# Tuning a nanobody against a JAB domain protein

The target is a JAB domain-containing protein from *Sphingomonas daechungensis*, possibly a single domain of it.

Target sequence: MRYQRAEQPLKLDGPEAAQALFAGCFAESDPARECLWIAHVDSELNCIHLTRHDGIEGEADLPIRAIIADALLQQSSGLLLAHNHPSGDPTPSRMDCLSTRRLAAAASALDCQVLDHLIFAGERSISFRSLGYL

Starting nanobody: EVQLVESGGGLVQPGGSLRLSCAASDYIFSYATMGWYRQAPGKGREFVAAINYGGGTEYADSVKGRFTISRDNSKNTVYLQMNSLRAEDTAVYYCAALLNVDDEEYYWGQGTQVTVSS

Predicted complex (target, then binder):
Amino acid sequence: MRYQRAEQPLKLDGPEAAQALFAGCFAESDPARECLWIAHVDSELNCIHLTRHDGIEGEADLPIRAIIADALLQQSSGLLLAHNHPSGDPTPSRMDCLSTRRLAAAASALDCQVLDHLIFAGERSISFRSLGYL
Amino acid sequence: EVQLVESGGGLVQPGGSLRLSCAASDYIFSYATMGWYRQAPGKGREFVAAINYGGGTEYADSVKGRFTISRDNSKNTVYLQMNSLRAEDTAVYYCAALLNVDDEEYYWGQGTQVTVSS
Repeated sequence: MRYQRAEQPLKLDGPEAAQALFAGCFAESDPARECLWIAHVDSELNCIHLTRHDGIEGEADLPIRAIIADALLQQSSGLLLAHNHPSGDPTPSRMDCLSTRRLAAAASALDCQVLDHLIFAGERSISFRSLGYL
Repeated sequence: EVQLVESGGGLVQPGGSLRLSCAASDYIFSYATMGWYRQAPGKGREFVAAINYGGGTEYADSVKGRFTISRDNSKNTVYLQMNSLRAEDTAVYYCAALLNVDDEEYYWGQGTQVTVSS
């Protein structure tokens, strides 16, 4: 019989933890293509679900219905979002900001909070919450 | 079902000190901007101090230099150290949390009374 320690839950309890998770996600993906990663957390900030959505960009809406459906199914307390800008400029677009605010309002109605939105561009990343957009 | 619970209020003489605490029930509030507001009898609720996700602080002019806000995310708790208290600081002090700046939807505690009197 082989002893196995219970795997520690991945706790997303600060900007470094969230950045490290998503940096790993984007390191294994095509940097020329935009994609969106969403981490769902419980009330103790344990990551309970992770999804990817391909083919999104600044002029397209976030897939809000799909995200909300996932959040409801998982009973998520919080959401962390990340997407990449192939251009190398991590500046949030107007649509990035508008769509994130729309998602936050919809999630809040379900007692689920958008905790942050990170944008990765090359070696750079930014946080919506650190910049005051959330 | 998010709850903010204030404690540490009481009666103190002018020039004295108090430390208020605010415990949040949900660790998602470690991402929130947390703050303190106060309401004196017959007056509206007024801003006292705030601390954001990155640790940046803001204070009302009337308390700057006397009050210090801080947070300990490992305990999911925000503090207000109040020094050099004056009679004008007498109020009910409310803890507040803001997770979505666009909604301006604040989560509020029930308040703790601070009374500064001889």

Residues are numbered sequentially along each chain, without an antibody scheme. The site combines the target's nonpolar Leu45, Leu80, Leu115 and Leu134 with polar residues such as Ser43, Arg101, Gln113 and Arg129. All three of the nanobody's binding loops, CDR1, CDR2 and CDR3, reach it. The interfaces are computer models, and the binding effects are predicted from them rather than measured.

## Mutant 1

Changing the nanobody's Tyr31 to Gln and Asp102 to Glu makes predicted affinity far lower. In CDR1, Tyr31 lies against the target's Leu45, Leu80, Leu115 and Arg129 and hydrogen-bonds to the backbone of Leu12. In CDR3, Asp102 forms a salt bridge with target Arg101. The mutant cannot be placed reliably. Glutamate keeps the charge, so the lost aromatic ring is the likelier cause.

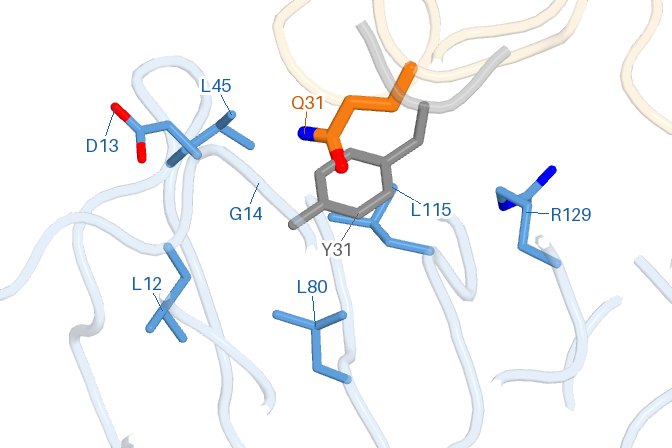
Tyr31 to Gln, overlaid on the earlier pose, with the old side chain gray, the new one orange and target residues including Leu45, Leu80 and Leu115 blue. Throughout, dashed lines are the polar contacts of just the one model drawn; the text counts only contacts that most of the models share.

## Mutant 2

Ile28 to Leu with Gly54 to Asp is predicted to diminish binding. Ile28, in CDR1, nestles among the target's Leu45, Ser77, Gln113 and Leu115, whereas Gly54, in CDR2, has no consistent partner. No dependable binding geometry emerges, and this pair alone cannot tell us which mutation is responsible.

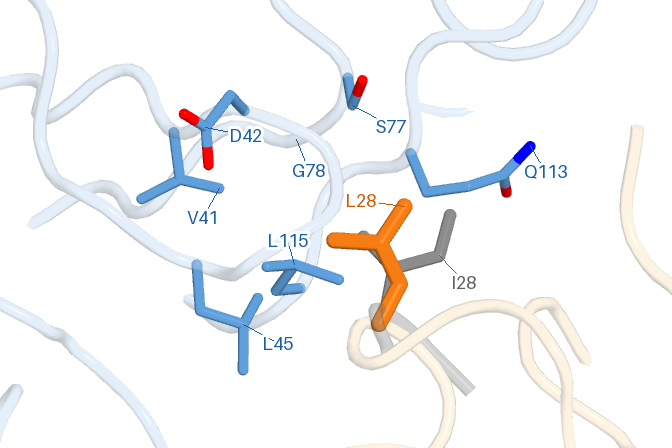
Ile28 to Leu beside target Leu45, Ser77, Gln113 and Leu115.

## Mutant 3

Asp102 to Glu alone leaves predicted affinity about unchanged. The longer acid still rests against target Arg101 and keeps the salt bridge, plausibly because both side chains are flexible. This points to Tyr31 to Gln as the damaging mutation in mutant 1. The starting design stays in place.

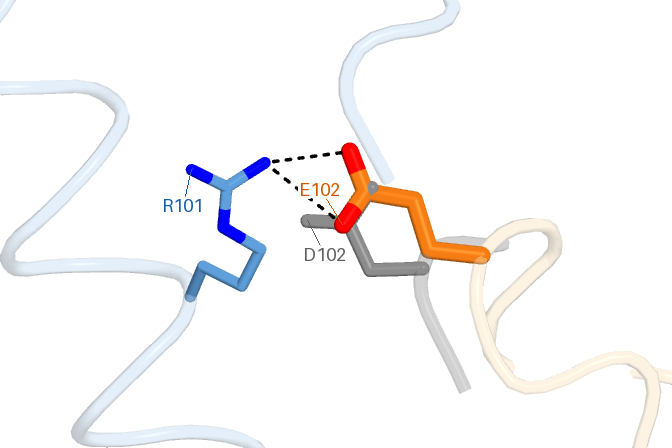
Asp102 to Glu next to target Arg101.

## Mutant 4

With Ile28 to Pro, the modelled interaction gets far weaker, and the nanobody's position becomes uncertain. Proline restricts the backbone and removes its amide hydrogen, so it may distort CDR1 as well as giving up isoleucine's fit against target Leu45 and Leu115.

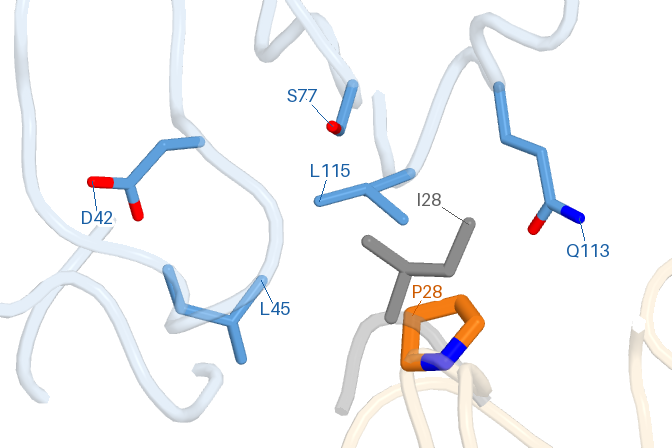
Ile28 to Pro near target Leu45, Ser77 and Leu115.

## Mutant 5

Tyr31 to Trp with Ala32 to Gly is predicted to bind about as well as the start. Tryptophan keeps the hydrogen bonds to target Leu12 and Arg129, and its larger ring also reaches Asp13, Gly14, Pro15, Ala18 and Asp116. Ala32 has no consistent contact, and Gly32 only grazes target Arg129. Elsewhere, binder Tyr53 gains a hydrogen bond to target Ser130, and binder Leu99 meets target Leu115.

These added contacts do not explain the flat result, though glycine's flexibility might offset a gain. Neither mutation is kept.

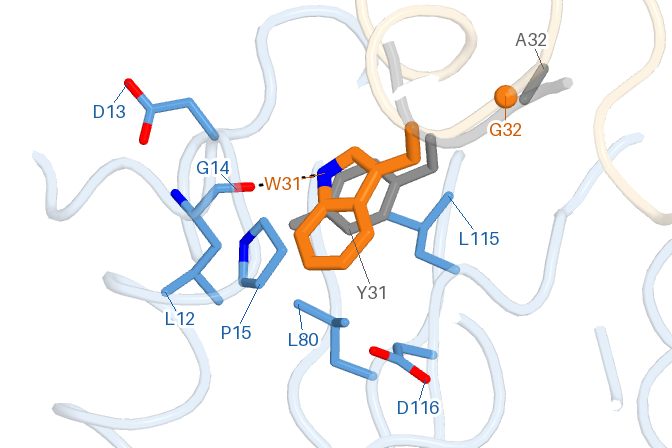
Tyr31 to Trp and Ala32 to Gly, with target Leu12, Pro15, Leu80 and Asp116.

## Mutant 6

Ile28 to Leu by itself lowers predicted affinity and leaves no trustworthy model of the complex, which is enough to account for mutant 2. Leucine matches isoleucine in size but branches one carbon farther out, suggesting that shape matters against target Leu45 and Leu115.

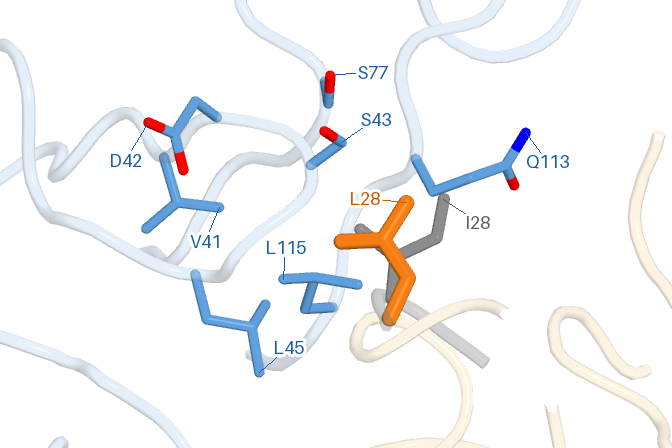
Ile28 to Leu among target Asp42, Leu45, Ser77 and Leu115.

## Mutant 7

Leu99 to Gln weakens the modelled interaction. This CDR3 leucine leans on target Gln113 while its backbone hydrogen-bonds to target Arg129. Glutamine could in principle keep that bond, yet the mutant has no well-defined placement, so the nonpolar side chain probably matters.

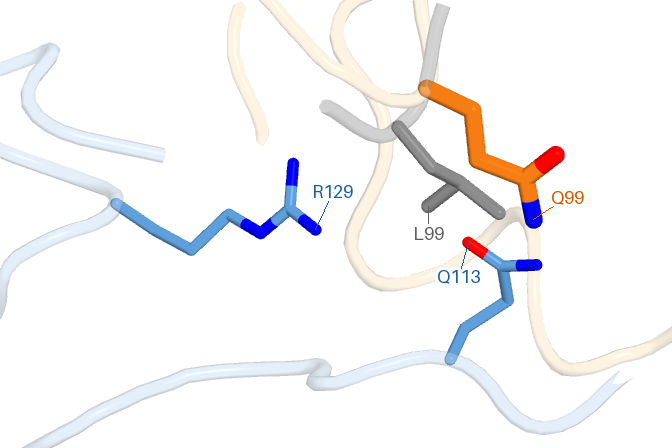
Leu99 to Gln with target Gln113 and Arg129.

## Mutant 8

The mutant carrying Ile28 to Asn and Asp102 to Leu is predicted to bind far worse, and its orientation is unresolved. Asparagine brings a polar amide to the spot facing target Leu45 and Leu115, and leucine cannot form the salt bridge to target Arg101. Either or both could be responsible.

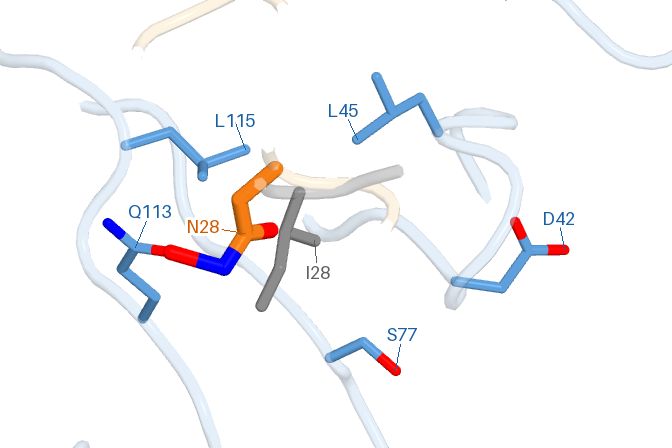
Ile28 to Asn near target Leu45, Gln113 and Leu115.

## Mutant 9

Combining Tyr27 to Phe with Tyr31 to Trp sharply lowers predicted affinity. Binder Tyr27 lies along the target's Glu44 and Leu45 and makes a backbone-to-backbone hydrogen bond with Ser43. Since tryptophan is tolerated in mutant 5, suspicion falls on Phe27 or the combination. The contacts do not explain why the hydroxyl should matter, and the mutant offers no reliable structure to inspect.

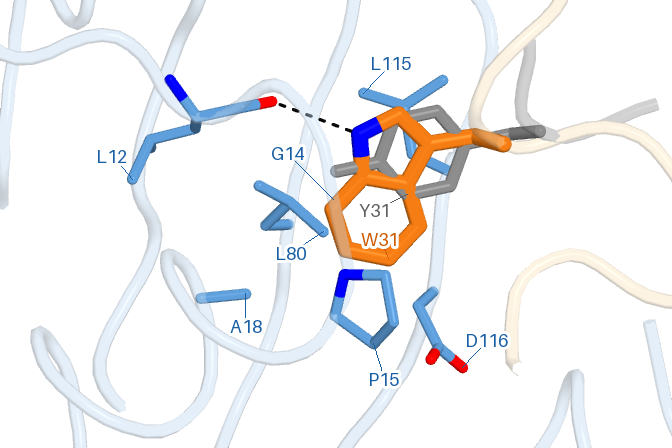
Tyr31 to Trp beside target Leu12, Pro15, Ala18 and Leu115.

## Mutant 10

Asp26 to Asn with Tyr31 to Trp is predicted to boost binding, and this becomes the best design so far. Asn26 touches target Ser43 as the aspartate does. Trp31 again spreads across target Asp13 to Pro15, Ala18 and Asp116, keeping the bond to Leu12 but not the one to Arg129. In CDR2, Tyr53 gains hydrogen bonds to the side chain and backbone of target Ser130.

The ring may bury more surface, and removing a negative charge near target Asp42 and Glu44 may ease repulsion. Neither mutation is tested alone, so the credit goes to the pair.

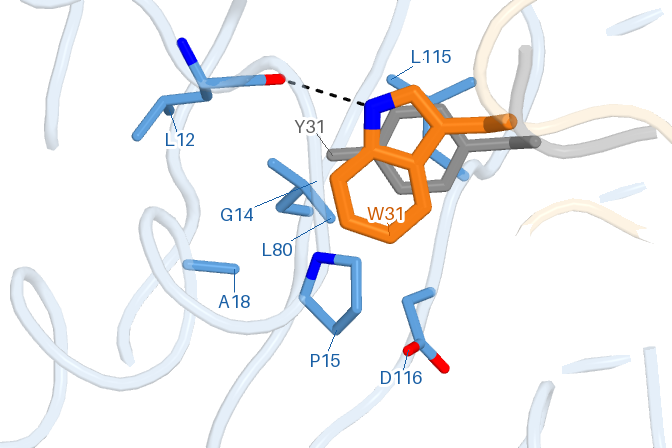
Tyr31 to Trp with target Gly14, Pro15, Ala18 and Asp116.

## Mutant 11

On this new background, Asn26 to Ser and Ile28 to His make the modelled interaction much weaker, with no settled binding mode. Serine shortens the side chain beside target Ser43, while histidine brings a polar ring toward target Leu45. The earlier losses at position 28 make histidine the likelier cause, without clearing serine.

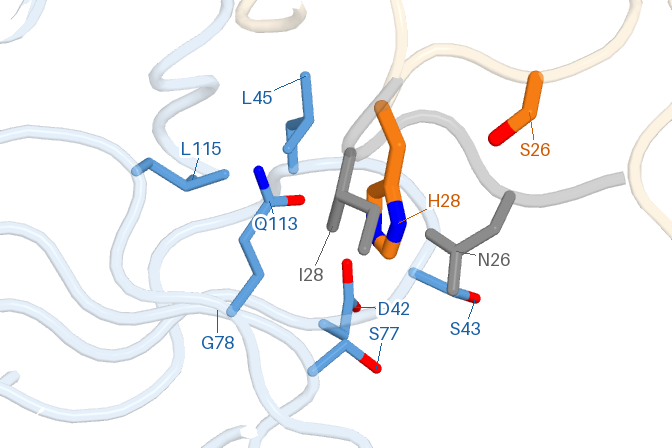
Ile28 to His and Asn26 to Ser near target Ser43, Leu45 and Ser77.

## Mutant 12

Leu99 to Asp is predicted to diminish binding greatly, and the complex can no longer be modelled with confidence. As with glutamine, a polar group replaces the leucine beside target Gln113. A charged one is probably even costlier to shield from water.

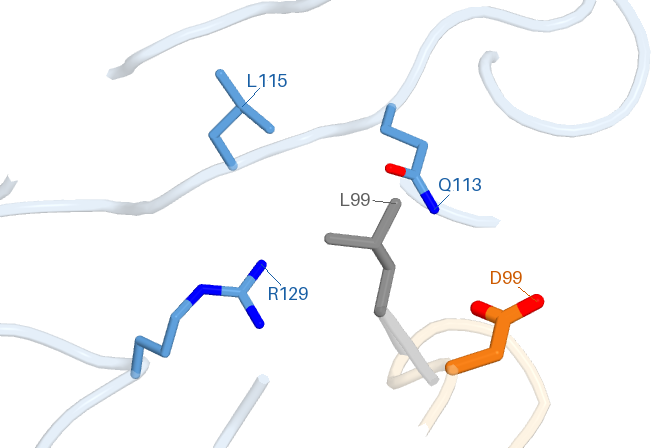
Leu99 to Asp with target Gln113, Leu115 and Arg129.

## Mutant 13

With Asp103 to Leu and Glu105 to Lys, predicted affinity is higher, and both mutations are carried forward. Neither CDR3 acid engages the target consistently. Now Leu103 rests on Ala104 and Ala105 in a target helix, and Lys105 hydrogen-bonds to target Ser108. Binder Trp31 also recovers its backbone bond to target Arg129. Alanines offer a low, nonpolar surface that should suit leucine, although the two mutations' contributions cannot be separated here.

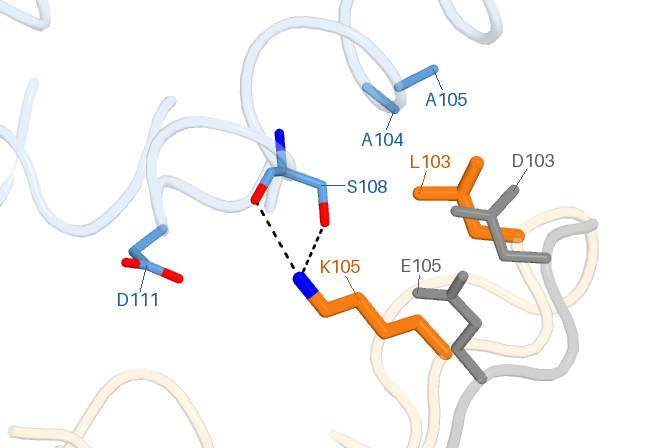
Asp103 to Leu and Glu105 to Lys beside target Ala104, Ala105 and Ser108.

## Mutant 14

Asn26 to Ser with Trp31 to Asn gives a far lower predicted affinity and no credible placement. Asparagine is too small and polar to cover target Pro15, Leu45, Leu80 and Leu115 as tryptophan does. That echoes mutant 1, though serine beside target Ser43 may add to the loss.

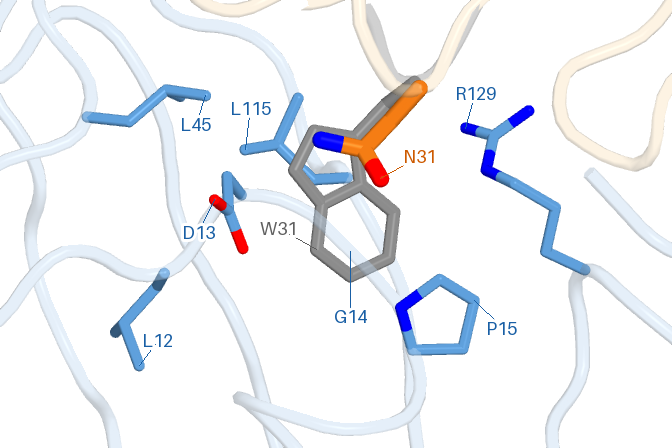
Trp31 to Asn, overlaid on the earlier pose, with target Leu12, Pro15, Leu45 and Leu115.

## Mutant 15

Tyr107 to Phe strengthens the modelled interaction and joins the best design so far. The tyrosine in CDR3 hydrogen-bonds to target Gln113, whereas phenylalanine simply lies against it. Binder Tyr53 also loses its bond to the backbone of target Ser130, so the contacts alone do not explain the gain. Perhaps the hydroxyl's bond to Gln113 does not repay the cost of leaving water.

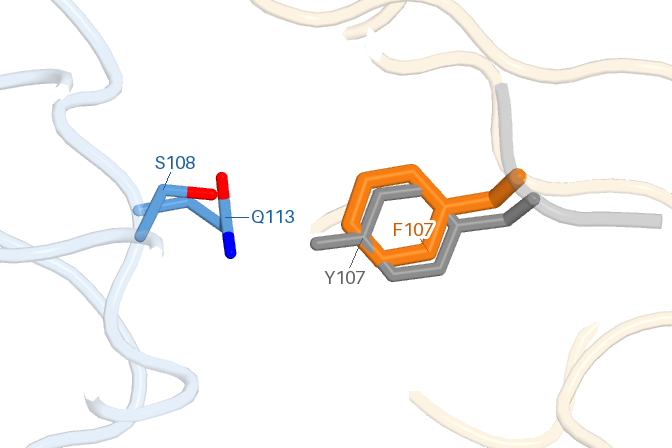
Tyr107 to Phe near target Ser108 and Gln113.

## Mutant 16

Leu103 to Thr, together with the reversal Phe107 to Tyr, is predicted to bind much worse. Thr103 loses hold of target Ala104 and Ala105, while Tyr107 regains its bond to target Gln113. Binder Lys105 also lets go of target Ser108, and binder Trp31 of target Asp13. The reversal should undo the previous gain, but so large a drop suggests that Leu103 matters too.

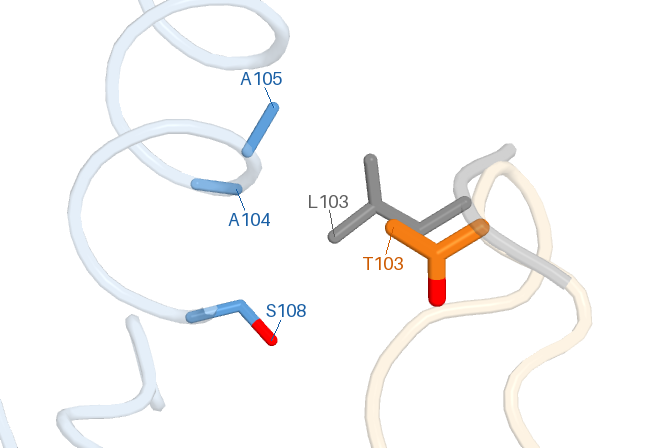
Leu103 to Thr beside target Ala104, Ala105 and Ser108.

## Mutant 17

After Tyr53 to Leu and Leu99 to Gly, the modelled interaction gets far weaker. Leu53 still reaches target Pro15 but gives up Arg129 and Ser130, and Gly99 only brushes target Gln113 and Arg129. Binder Ile28, Trp31 and Phe107 also lose touch with target Leu45, Asp13 and Gln113, respectively. The interface seems to loosen broadly, though neither mutation can be singled out.

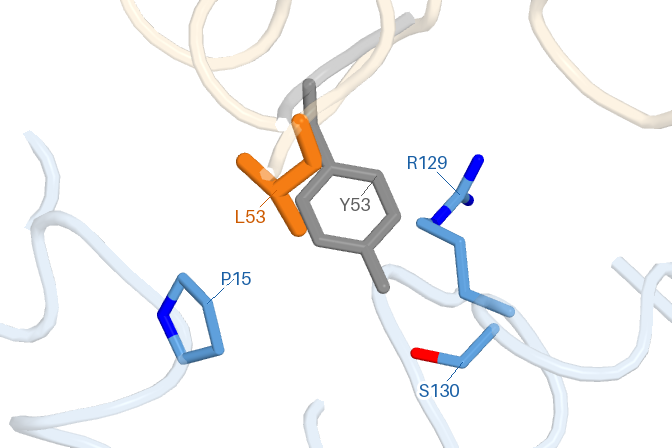
Tyr53 to Leu with target Pro15, Arg129 and Ser130.

## What this target wants

The best design overall is mutant 15, carrying Asp26 to Asn, Tyr31 to Trp, Asp103 to Leu, Glu105 to Lys and Tyr107 to Phe. It is predicted to bind far better than the start, and its interface is modelled with confidence.

Final sequence: EVQLVESGGGLVQPGGSLRLSCAASNYIFSWATMGWYRQAPGKGREFVAAINYGGGTEYADSVKGRFTISRDNSKNTVYLQMNSLRAEDTAVYYCAALLNVDLEKYFWGQGTQVTVSS

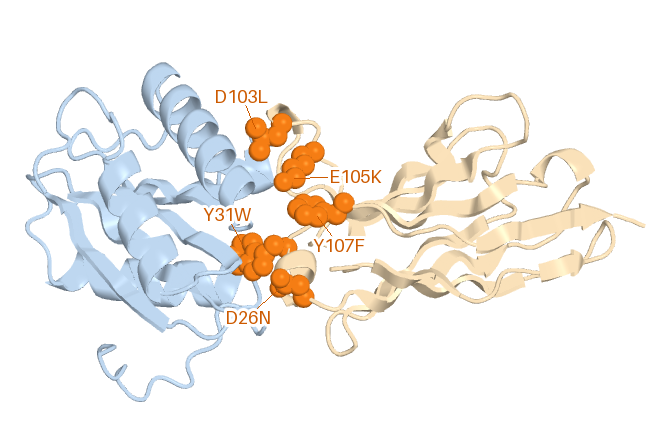
The final complex, with the target pale blue, the nanobody pale orange and side chains that differ from the start as orange spheres.

In CDR1, the predictions favor a large aromatic at position 31 that covers the target's leucine patch and bonds to the Leu12 backbone, with isoleucine at 28, tyrosine at 27 and, alongside Trp31, a neutral Asn26. In CDR2, they favor keeping Tyr53 against target Pro15, Arg129 and Ser130.

In CDR3, they favor nonpolar Leu99 and Phe107 at target Gln113, and Leu103 with Lys105 along the target helix bearing Ala104 and Ser108. Either acid at 102 pairs with target Arg101. Binder Val101 meets target Leu134 but is untested.

The predictions argue against small polar residues at 31, polar ones at 99 and every replacement tried for Ile28, even leucine. Ser26, Phe27, Leu53, Gly99, Leu102 and Thr103 also deserve caution in the binder, although each appears only in double mutants.